The target was a DUF2218 domain-containing protein from Pseudomonas daroniae. The site in question spanned several β-strands, the loop residues beside them and the C-terminal tail of the chain shown, and the binder was a 116-residue nanobody (VHH). Every structure and outcome described here was computed, and no affinity was measured.

Target sequence: MTRLHGTVATTSASLYMTKLCKHFRHKITVEFDAREARAEFPYGLCLMYADEQALSFECQAQDDEAVAKMRAVVDDHLVRFASKEALQIDWRAGPQENA

Starting nanobody sequence: QVQLVESGGGLVQPGGRLRLSCAASGFGIRFGIMQWYRQSPGTERELVAAINGYDGKIDYGDSVKGRFTISRDNAKTTVYLEMNSLKPEDTATYYCSAERLSSTYWGRGTQVTVSS

Modelled complex:
């Protein structure tokens, strides 16, 4: 299993997460509310978390290629939905770190 | 970065009550398993209570059933352990734990001491 996590600073985290989830829901199973989401891609799983300052992503897939596909899909759609903010997710390898 | 911070521990007499809180930051608590463990010196950590965020299923350790209640507030990303009818045997460091995406995260613990 390959893990990736990402964060992007925005005060509109819940709005963008909701737009992502509503879009993905046409093709895959997505469970979400205003703060959290779980998207079941055919090749992996993506958890999302929205607070007042950031939108966070935790991804898990079978291999590096699958994780890269998931990252690319998320990046592409966030750019489309948040075109005026020029958002860029800061992706890091592995699980989120325990402080 | 993610963090779990326990609070609410302290000294209480037998038969007393305490309420522990575990505040999560950096992730939500809906899509994972939130747990309370405890450990006394010289022993292994023991499961006290667990709540599955997906289906709401709750499990308790045998020694605390009927006395302790786990609950959560997803909006505050916080898990609670309400402890009633406390006994000296409940004295331990209590740890909050989160399992999500095959990773386990731990808080630093809060001390509960039940003594006359």

Residues are numbered sequentially along each chain, without an antibody numbering scheme. In the starting model, the nanobody's CDR1 lay against the target segment from Glu31 to Arg38, with CDR2 alongside near Arg38. CDR3 covered target Arg3, Leu45, Leu47, Glu58 and Gln60, while the nanobody's N-terminus and the end of CDR3 met the target's tail, from Gln96 to Ala99. Each round mutated the best design so far, the incumbent, and the variant was judged against it.

The first round introduced G28E/F31L/Y54D/L101H, and the variant was a far poorer predicted binder, for which no reliable complex could be modelled. In the starting design, Phe31 of CDR1 rested against target Glu31, Glu36, Ala37, Arg38 and Leu47, and Tyr54 of CDR2 lay on Arg38. Leu101 of CDR3 was nestled among target Arg3, Leu45, Leu47, Glu58 and Gln60. The mutations shrank one hydrophobic side chain, made another polar and brought carboxylates toward an already acidic surface. Any of these could have done harm.

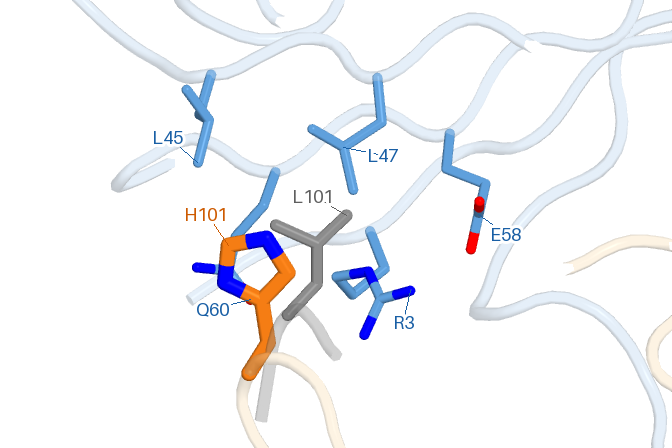
L101H laid onto the earlier pose among target Arg3, Leu45, Leu47, Glu58 and Gln60, with the old side chain in gray, the new one in orange and target residues in blue. The close-ups each come from a single predicted structure, whose polar contacts are dashed; a bond that most other predictions lack is treated as absent in the text.

Round two made F27G in CDR1, which was predicted to impair binding severely. Phe27 had only grazed target Tyr49, Glu58 and Gln96, yet without it the nanobody could not be placed with confidence. Such light contacts did not explain the loss. An aromatic residue here often supports the fold of CDR1, so glycine may have removed that support and loosened the loop.

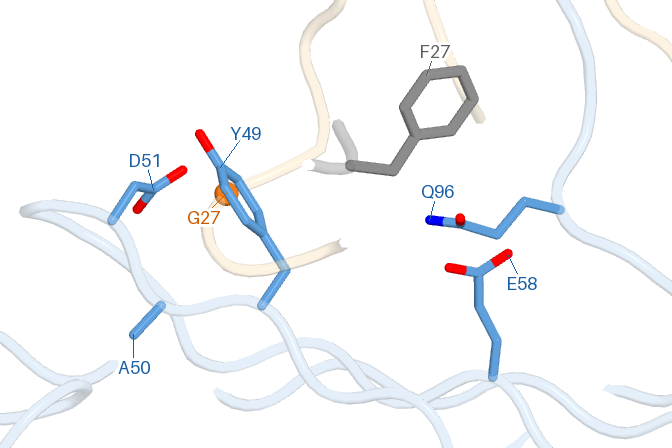
F27G laid onto the earlier pose, near target Tyr49, Glu58 and Gln96.

G26F/F27V/R30E/F31Y, all in CDR1, came next and was computed to be highly unfavorable, again leaving the binding mode unresolved. Nanobody Gly26 had made a backbone hydrogen bond to target Gln96, while Arg30 had formed a salt bridge with Asp33 and a backbone hydrogen bond to Glu36. Reversing the charge at position 30 would be expected to turn attraction into repulsion. The rings at positions 27 and 31 were altered too, however, so no single cause could be assigned.

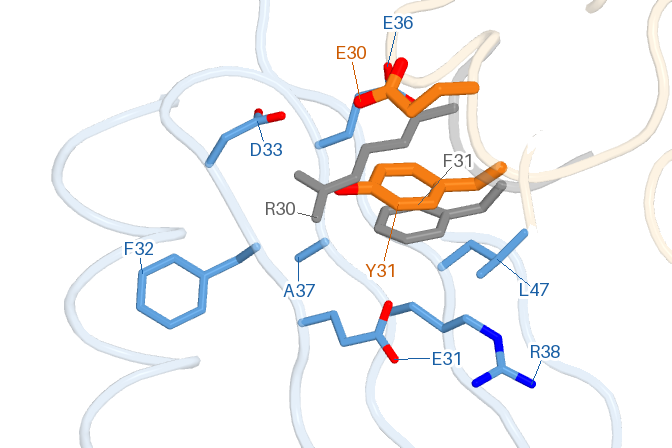
F31Y and R30E laid onto the earlier pose, facing target Glu31, Asp33, Glu36, Ala37, Arg38 and Leu47.

In round four, S102G in CDR3 gave a better predicted binder, which became the incumbent. Ser102 had merely brushed target Gln60, and the glycine made no persistent contact. Elsewhere, the backbone hydrogen bond from nanobody Val2 to target Asn98 disappeared. The contacts offered no reason for the gain, though a small adjustment of the loop beside Leu101 was one possibility.

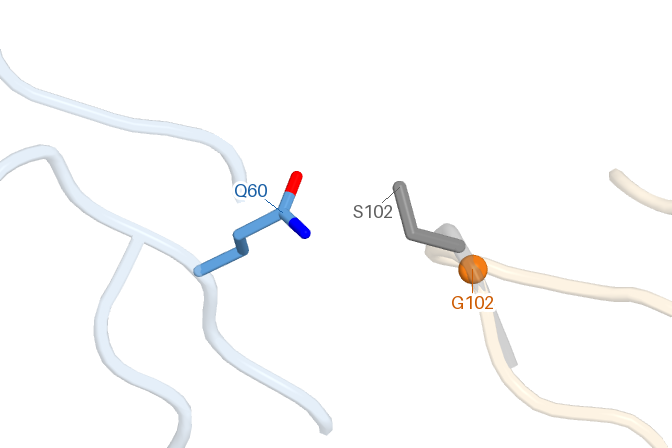
S102G beside target Gln60.

Round five tested Y54R in CDR2, and the mutation was predicted to be beneficial. In the incumbent, Tyr54 lay against target Glu31 and was hydrogen-bonded to it. Arginine converted that interaction into a salt bridge and also lay along target Arg38. Pairing with the carboxylate apparently outweighed the proximity of a like charge, which is plausible because flat guanidinium groups can tolerate close approach when acids are nearby. Y54R was carried forward with S102G.

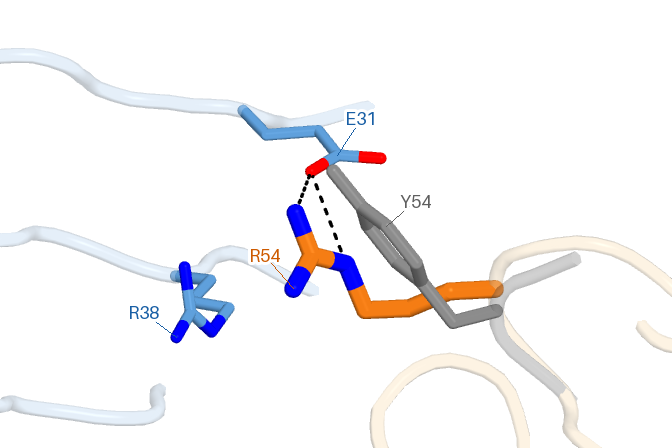
Y54R next to target Glu31 and Arg38.

With F27I/G28Y/I29K/R30W in round six, the nanobody was expected to be a much weaker binder, and no dependable pose emerged. By this stage its Arg30 was paired with target Glu31 as well as Asp33, and the backbones of Ile29 and Arg30 were hydrogen-bonded to Glu36. Tryptophan could not replace the charge, tyrosine added bulk where there had been no side chain, and Phe27 was lost. These effects on CDR1 could not be separated.

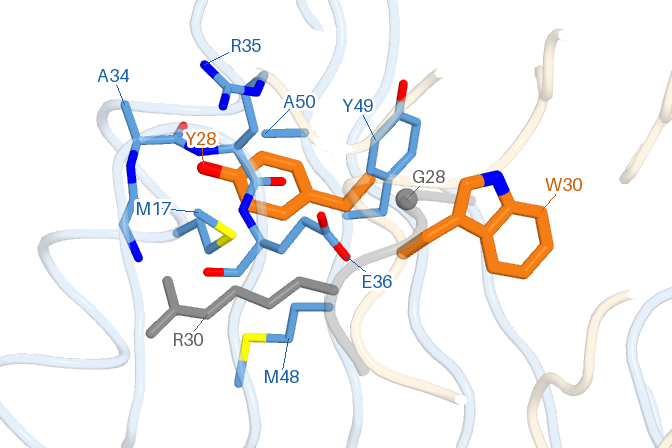
G28Y and R30W laid onto the earlier pose, near target Asp33, Arg35, Glu36 and Tyr49.

G102D, in round seven, was predicted to be neutral. The glycine had been in marginal contact with target Arg3, and the aspartate was in equally marginal contact with Gln60. Although an arginine was close by, no salt bridge formed, which suggested that this CDR3 position was peripheral. The incumbent kept Gly102.

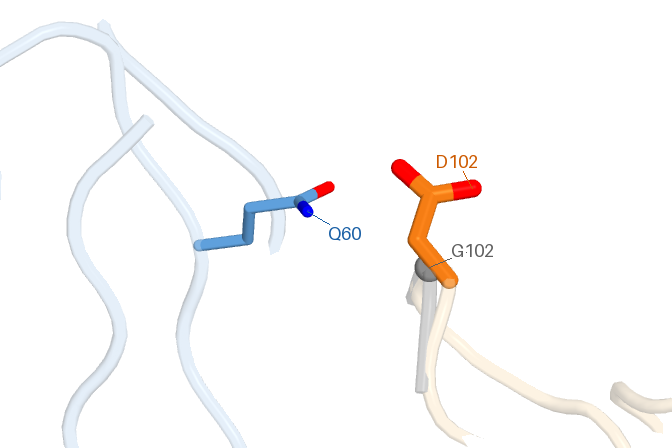
G102D beside target Gln60.

Round eight made R30F alone, and it was computed to be strongly unfavorable. The phenylalanine preserved the backbone hydrogen bond to target Glu36 and leaned on that residue, but the salt bridges to Glu31 and Asp33 were gone. The likely lesson was that this acidic patch called for a positive partner, and that contact with a neutral ring was a poor substitute.

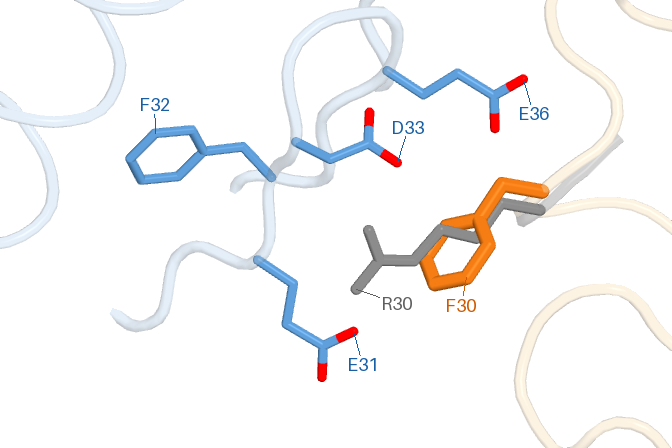
R30F facing target Glu31, Phe32, Asp33 and Glu36.

The ninth round combined R30L/R54L/L101I/Y105L, yielding a far poorer predicted binder whose position on the target was uncertain. The leucines at 30 and 54 removed the charges that had paired with target Glu31 and Asp33. In CDR3, isoleucine put a β-branched side chain into the niche of Leu101, and Tyr105 gave up the ring that had lain against target Gln96 and Asn98. Given round eight, the lost charge at position 30 might have been enough, so the outcome said little about the other mutations.

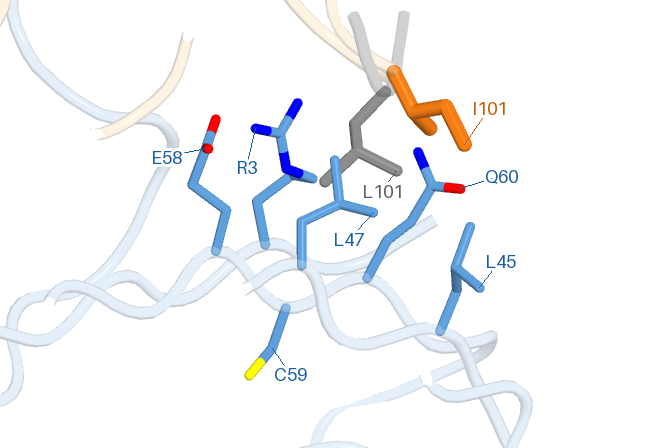
L101I laid onto the earlier pose among target Arg3, Leu45, Leu47, Glu58 and Gln60.

G28F followed in round ten and was predicted to be highly deleterious. Gly28 of CDR1 had scarcely reached target Glu36 and Tyr49, whereas the phenylalanine pressed against both. Contacts appeared elsewhere too, including a salt bridge from nanobody Arg54 to target Glu40, but Arg30 lost Glu31 and framework Thr77 lost Tyr49. The ring may have shifted the loop from its preferred seat. Added contact did not in itself signify a better fit.

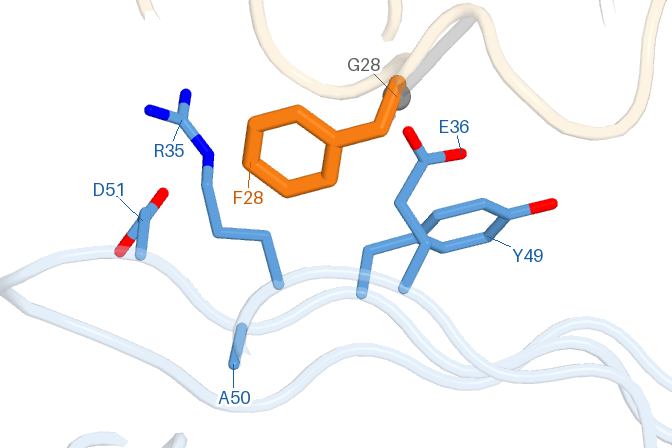
G28F near target Arg35, Glu36 and Tyr49.

Round eleven brought G32S/N52D/D55K/S103V, which was predicted to improve binding, and all four mutations entered the incumbent. Position 32 in CDR1 and positions 52 and 55 in CDR2 had no lasting contact with the target before or after. In CDR3, Ser103 had been hydrogen-bonded to target Arg3, and valine instead made nonpolar contact with Arg3 and Pro95. Nanobody Arg54 gained a salt bridge to target Glu40, while Arg30 let go of Glu31 and Thr77 of Tyr49. Valine suited a proline ring and the aliphatic stem of an arginine, but the others might have helped by shaping their loops, and none could be credited alone.

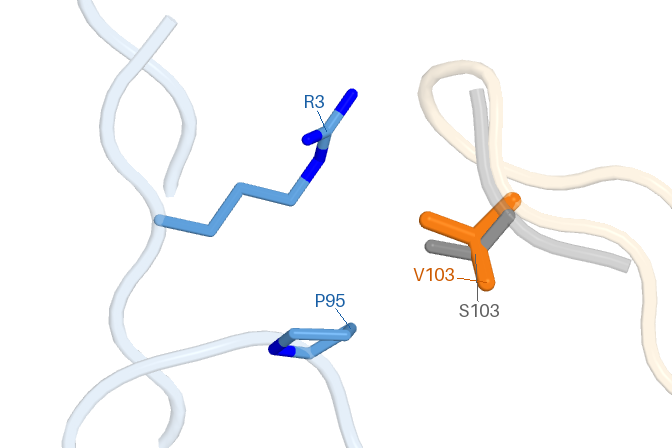
S103V against target Arg3 and Pro95.

The twelfth variant, F27N/G28V/I29H/V103E, was expected to be a much weaker binder and could not be confidently positioned. It replaced the hydrophobic Phe27 and Ile29 of CDR1 with polar residues, put a branched side chain at position 28, and set a carboxylate where Val103 had met target Arg3 and Pro95. Positions 27 and 28 had each already proved sensitive, so the result was no separate verdict on the other mutations.

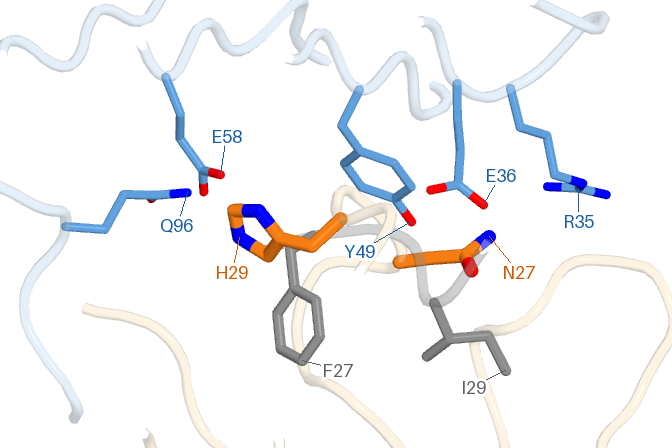
I29H and F27N laid onto the earlier pose, near target Arg35, Glu36, Tyr49, Glu58 and Gln96.

In round thirteen, G26A left predicted binding essentially unchanged. The backbone hydrogen bond from Gly26 to target Gln96 gave way to glancing contacts between the alanine and Tyr49, Ser56 and Gln96, and nanobody Thr77 settled back against Tyr49. The start of CDR1 thus seemed to have room for a methyl group, and the hydrogen bond seemed dispensable or easily compensated. Gly26 was retained.

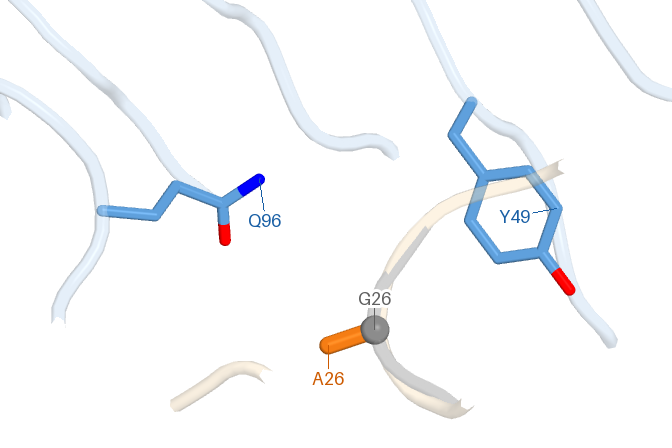
G26A near target Tyr49 and Gln96.

G28R, in round fourteen, was predicted to impair binding greatly. Like the earlier phenylalanine, the arginine lay against target Glu36 and Tyr49. It formed no salt bridge and came close to the positive charge of target Arg35, while nanobody Arg30 exchanged its backbone hydrogen bond to Glu36 for simple packing. Repulsion may have contributed, but a neutral ring had fared badly too, making the presence of a large side chain the likelier common cause.

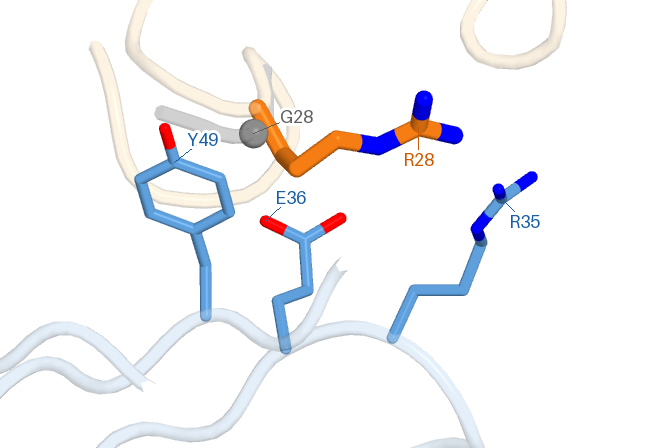
G28R near target Arg35, Glu36 and Tyr49.

Round fifteen examined Y105L by itself, and it was computed to be neutral. Tyr105 had been hydrogen-bonded to the backbone of target Gln96 and had lain against Gln96 and Asn98. Leucine kept only the contact with Asn98, and the backbone hydrogen bond from nanobody Trp106 to that residue was lost as well. These bonds to the tail apparently contributed little, perhaps because exposed polar groups are served about as well by water. The tyrosine stayed.

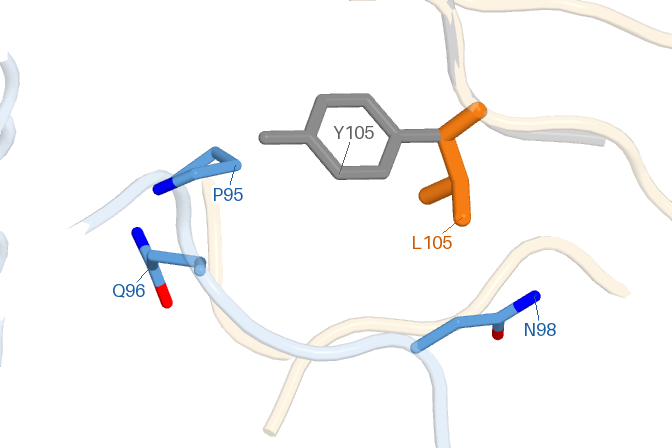
Y105L beside target Pro95, Gln96 and Asn98.

G28Q made the nanobody a far poorer predicted binder in round sixteen. The glutamine filled in against target Glu36 and Tyr49, and Arg30 again lost its backbone hydrogen bond to Glu36. Since glutamine is neutral and flexible, neither charge nor ring rigidity could account for the whole pattern. The loop more probably needed the small size of glycine, or a backbone conformation that glycine adopts most easily.

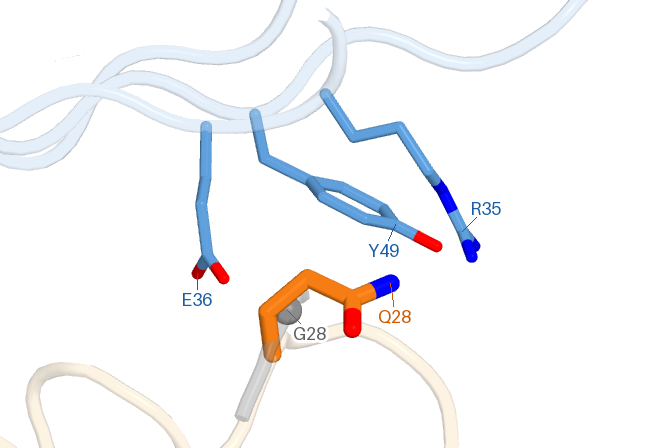
G28Q near target Arg35, Glu36 and Tyr49.

Round seventeen returned to G102D, now in the presence of Val103, and it was once more predicted to be neutral. The aspartate skimmed target Arg3 and Gln60 without forming an ion pair, much as the glycine had skimmed Arg3. The position still appeared tolerant, and the incumbent stood.

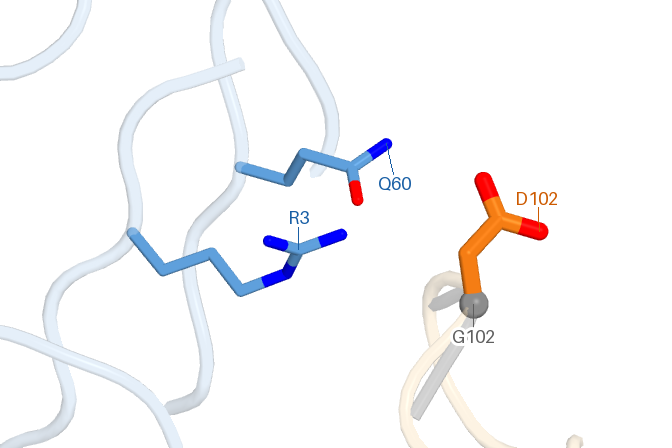
G102D near target Arg3 and Gln60.

In round eighteen, R100F in CDR3 was predicted to be severely deleterious. Arg100 had formed a salt bridge with target Glu58, and phenylalanine replaced it with packing against Leu47 and Glu58. Contact with target Arg3 also shifted from nanobody Val103 to Leu101. As at position 30, a ring did not make up for an ion pair, possibly because it covered a carboxylate while leaving the charge without a partner.

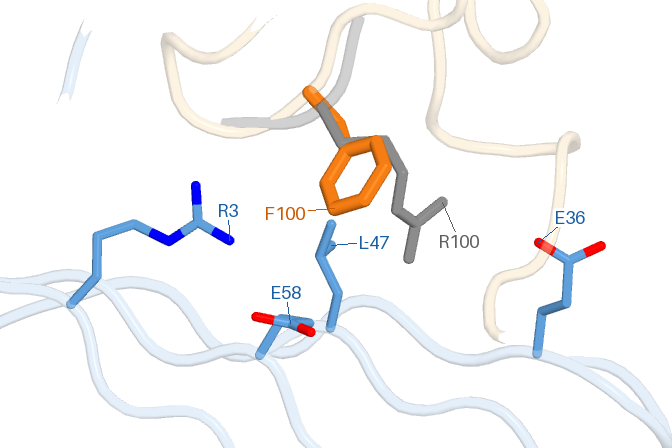
R100F among target Arg3, Glu36, Leu47 and Glu58.

Round nineteen made G28E alone, and the variant was expected to be a much weaker binder, with no trustworthy model of the complex. A carboxylate beside target Glu36 may have added repulsion to the difficulty seen with other side chains at position 28. This mutation could therefore have been sufficient to explain the outcome of the first round.

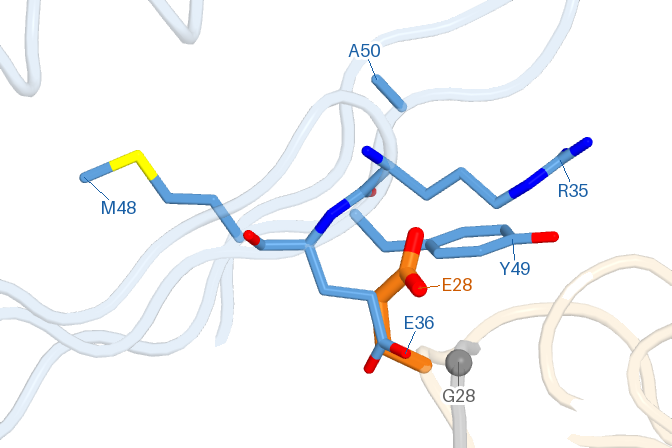
G28E laid onto the earlier pose, near target Arg35, Glu36 and Tyr49.

The best design overall was the incumbent from round eleven, carrying G32S/N52D/Y54R/D55K/S102G/S103V. It was a far better predicted binder than the starting nanobody, and its interface was modelled with confidence.

Final nanobody sequence: QVQLVESGGGLVQPGGRLRLSCAASGFGIRFSIMQWYRQSPGTERELVAAIDGRKGKIDYGDSVKGRFTISRDNAKTTVYLEMNSLKPEDTATYYCSAERLGVTYWGRGTQVTVSS

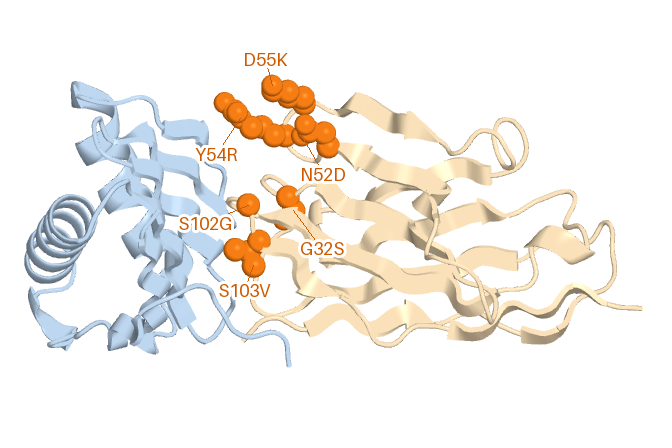
The whole final complex, with the target in pale blue, the nanobody in pale orange and the side chains that differ from the start as orange spheres.

For this target, the predictions favored positive side chains directed at its carboxylates: nanobody Arg30 at Asp33, Arg54 at Glu31 and Glu40, and Arg100 at Glu58. Among these ion pairs, nanobody Phe31 and Leu101 supplied hydrophobic contact around target Leu47, although neither was mutated alone and their exact requirements remained open. Val103 against target Arg3 and Pro95 was favored only as part of a group. In CDR1, the predictions favored keeping Phe27 and Gly28 despite their faint contacts, probably to preserve the loop shape that let the backbones of Ile29 and Arg30 reach target Glu36. Position 102 did better with glycine than with serine and accepted aspartate, while alanine at 26 and leucine at 105 were tolerated without gain. The changes to avoid, by these predictions, were trading Arg30 or Arg100 for a hydrophobic ring, stripping the side chain from Phe27, and putting a sizeable residue at position 28, whatever its charge.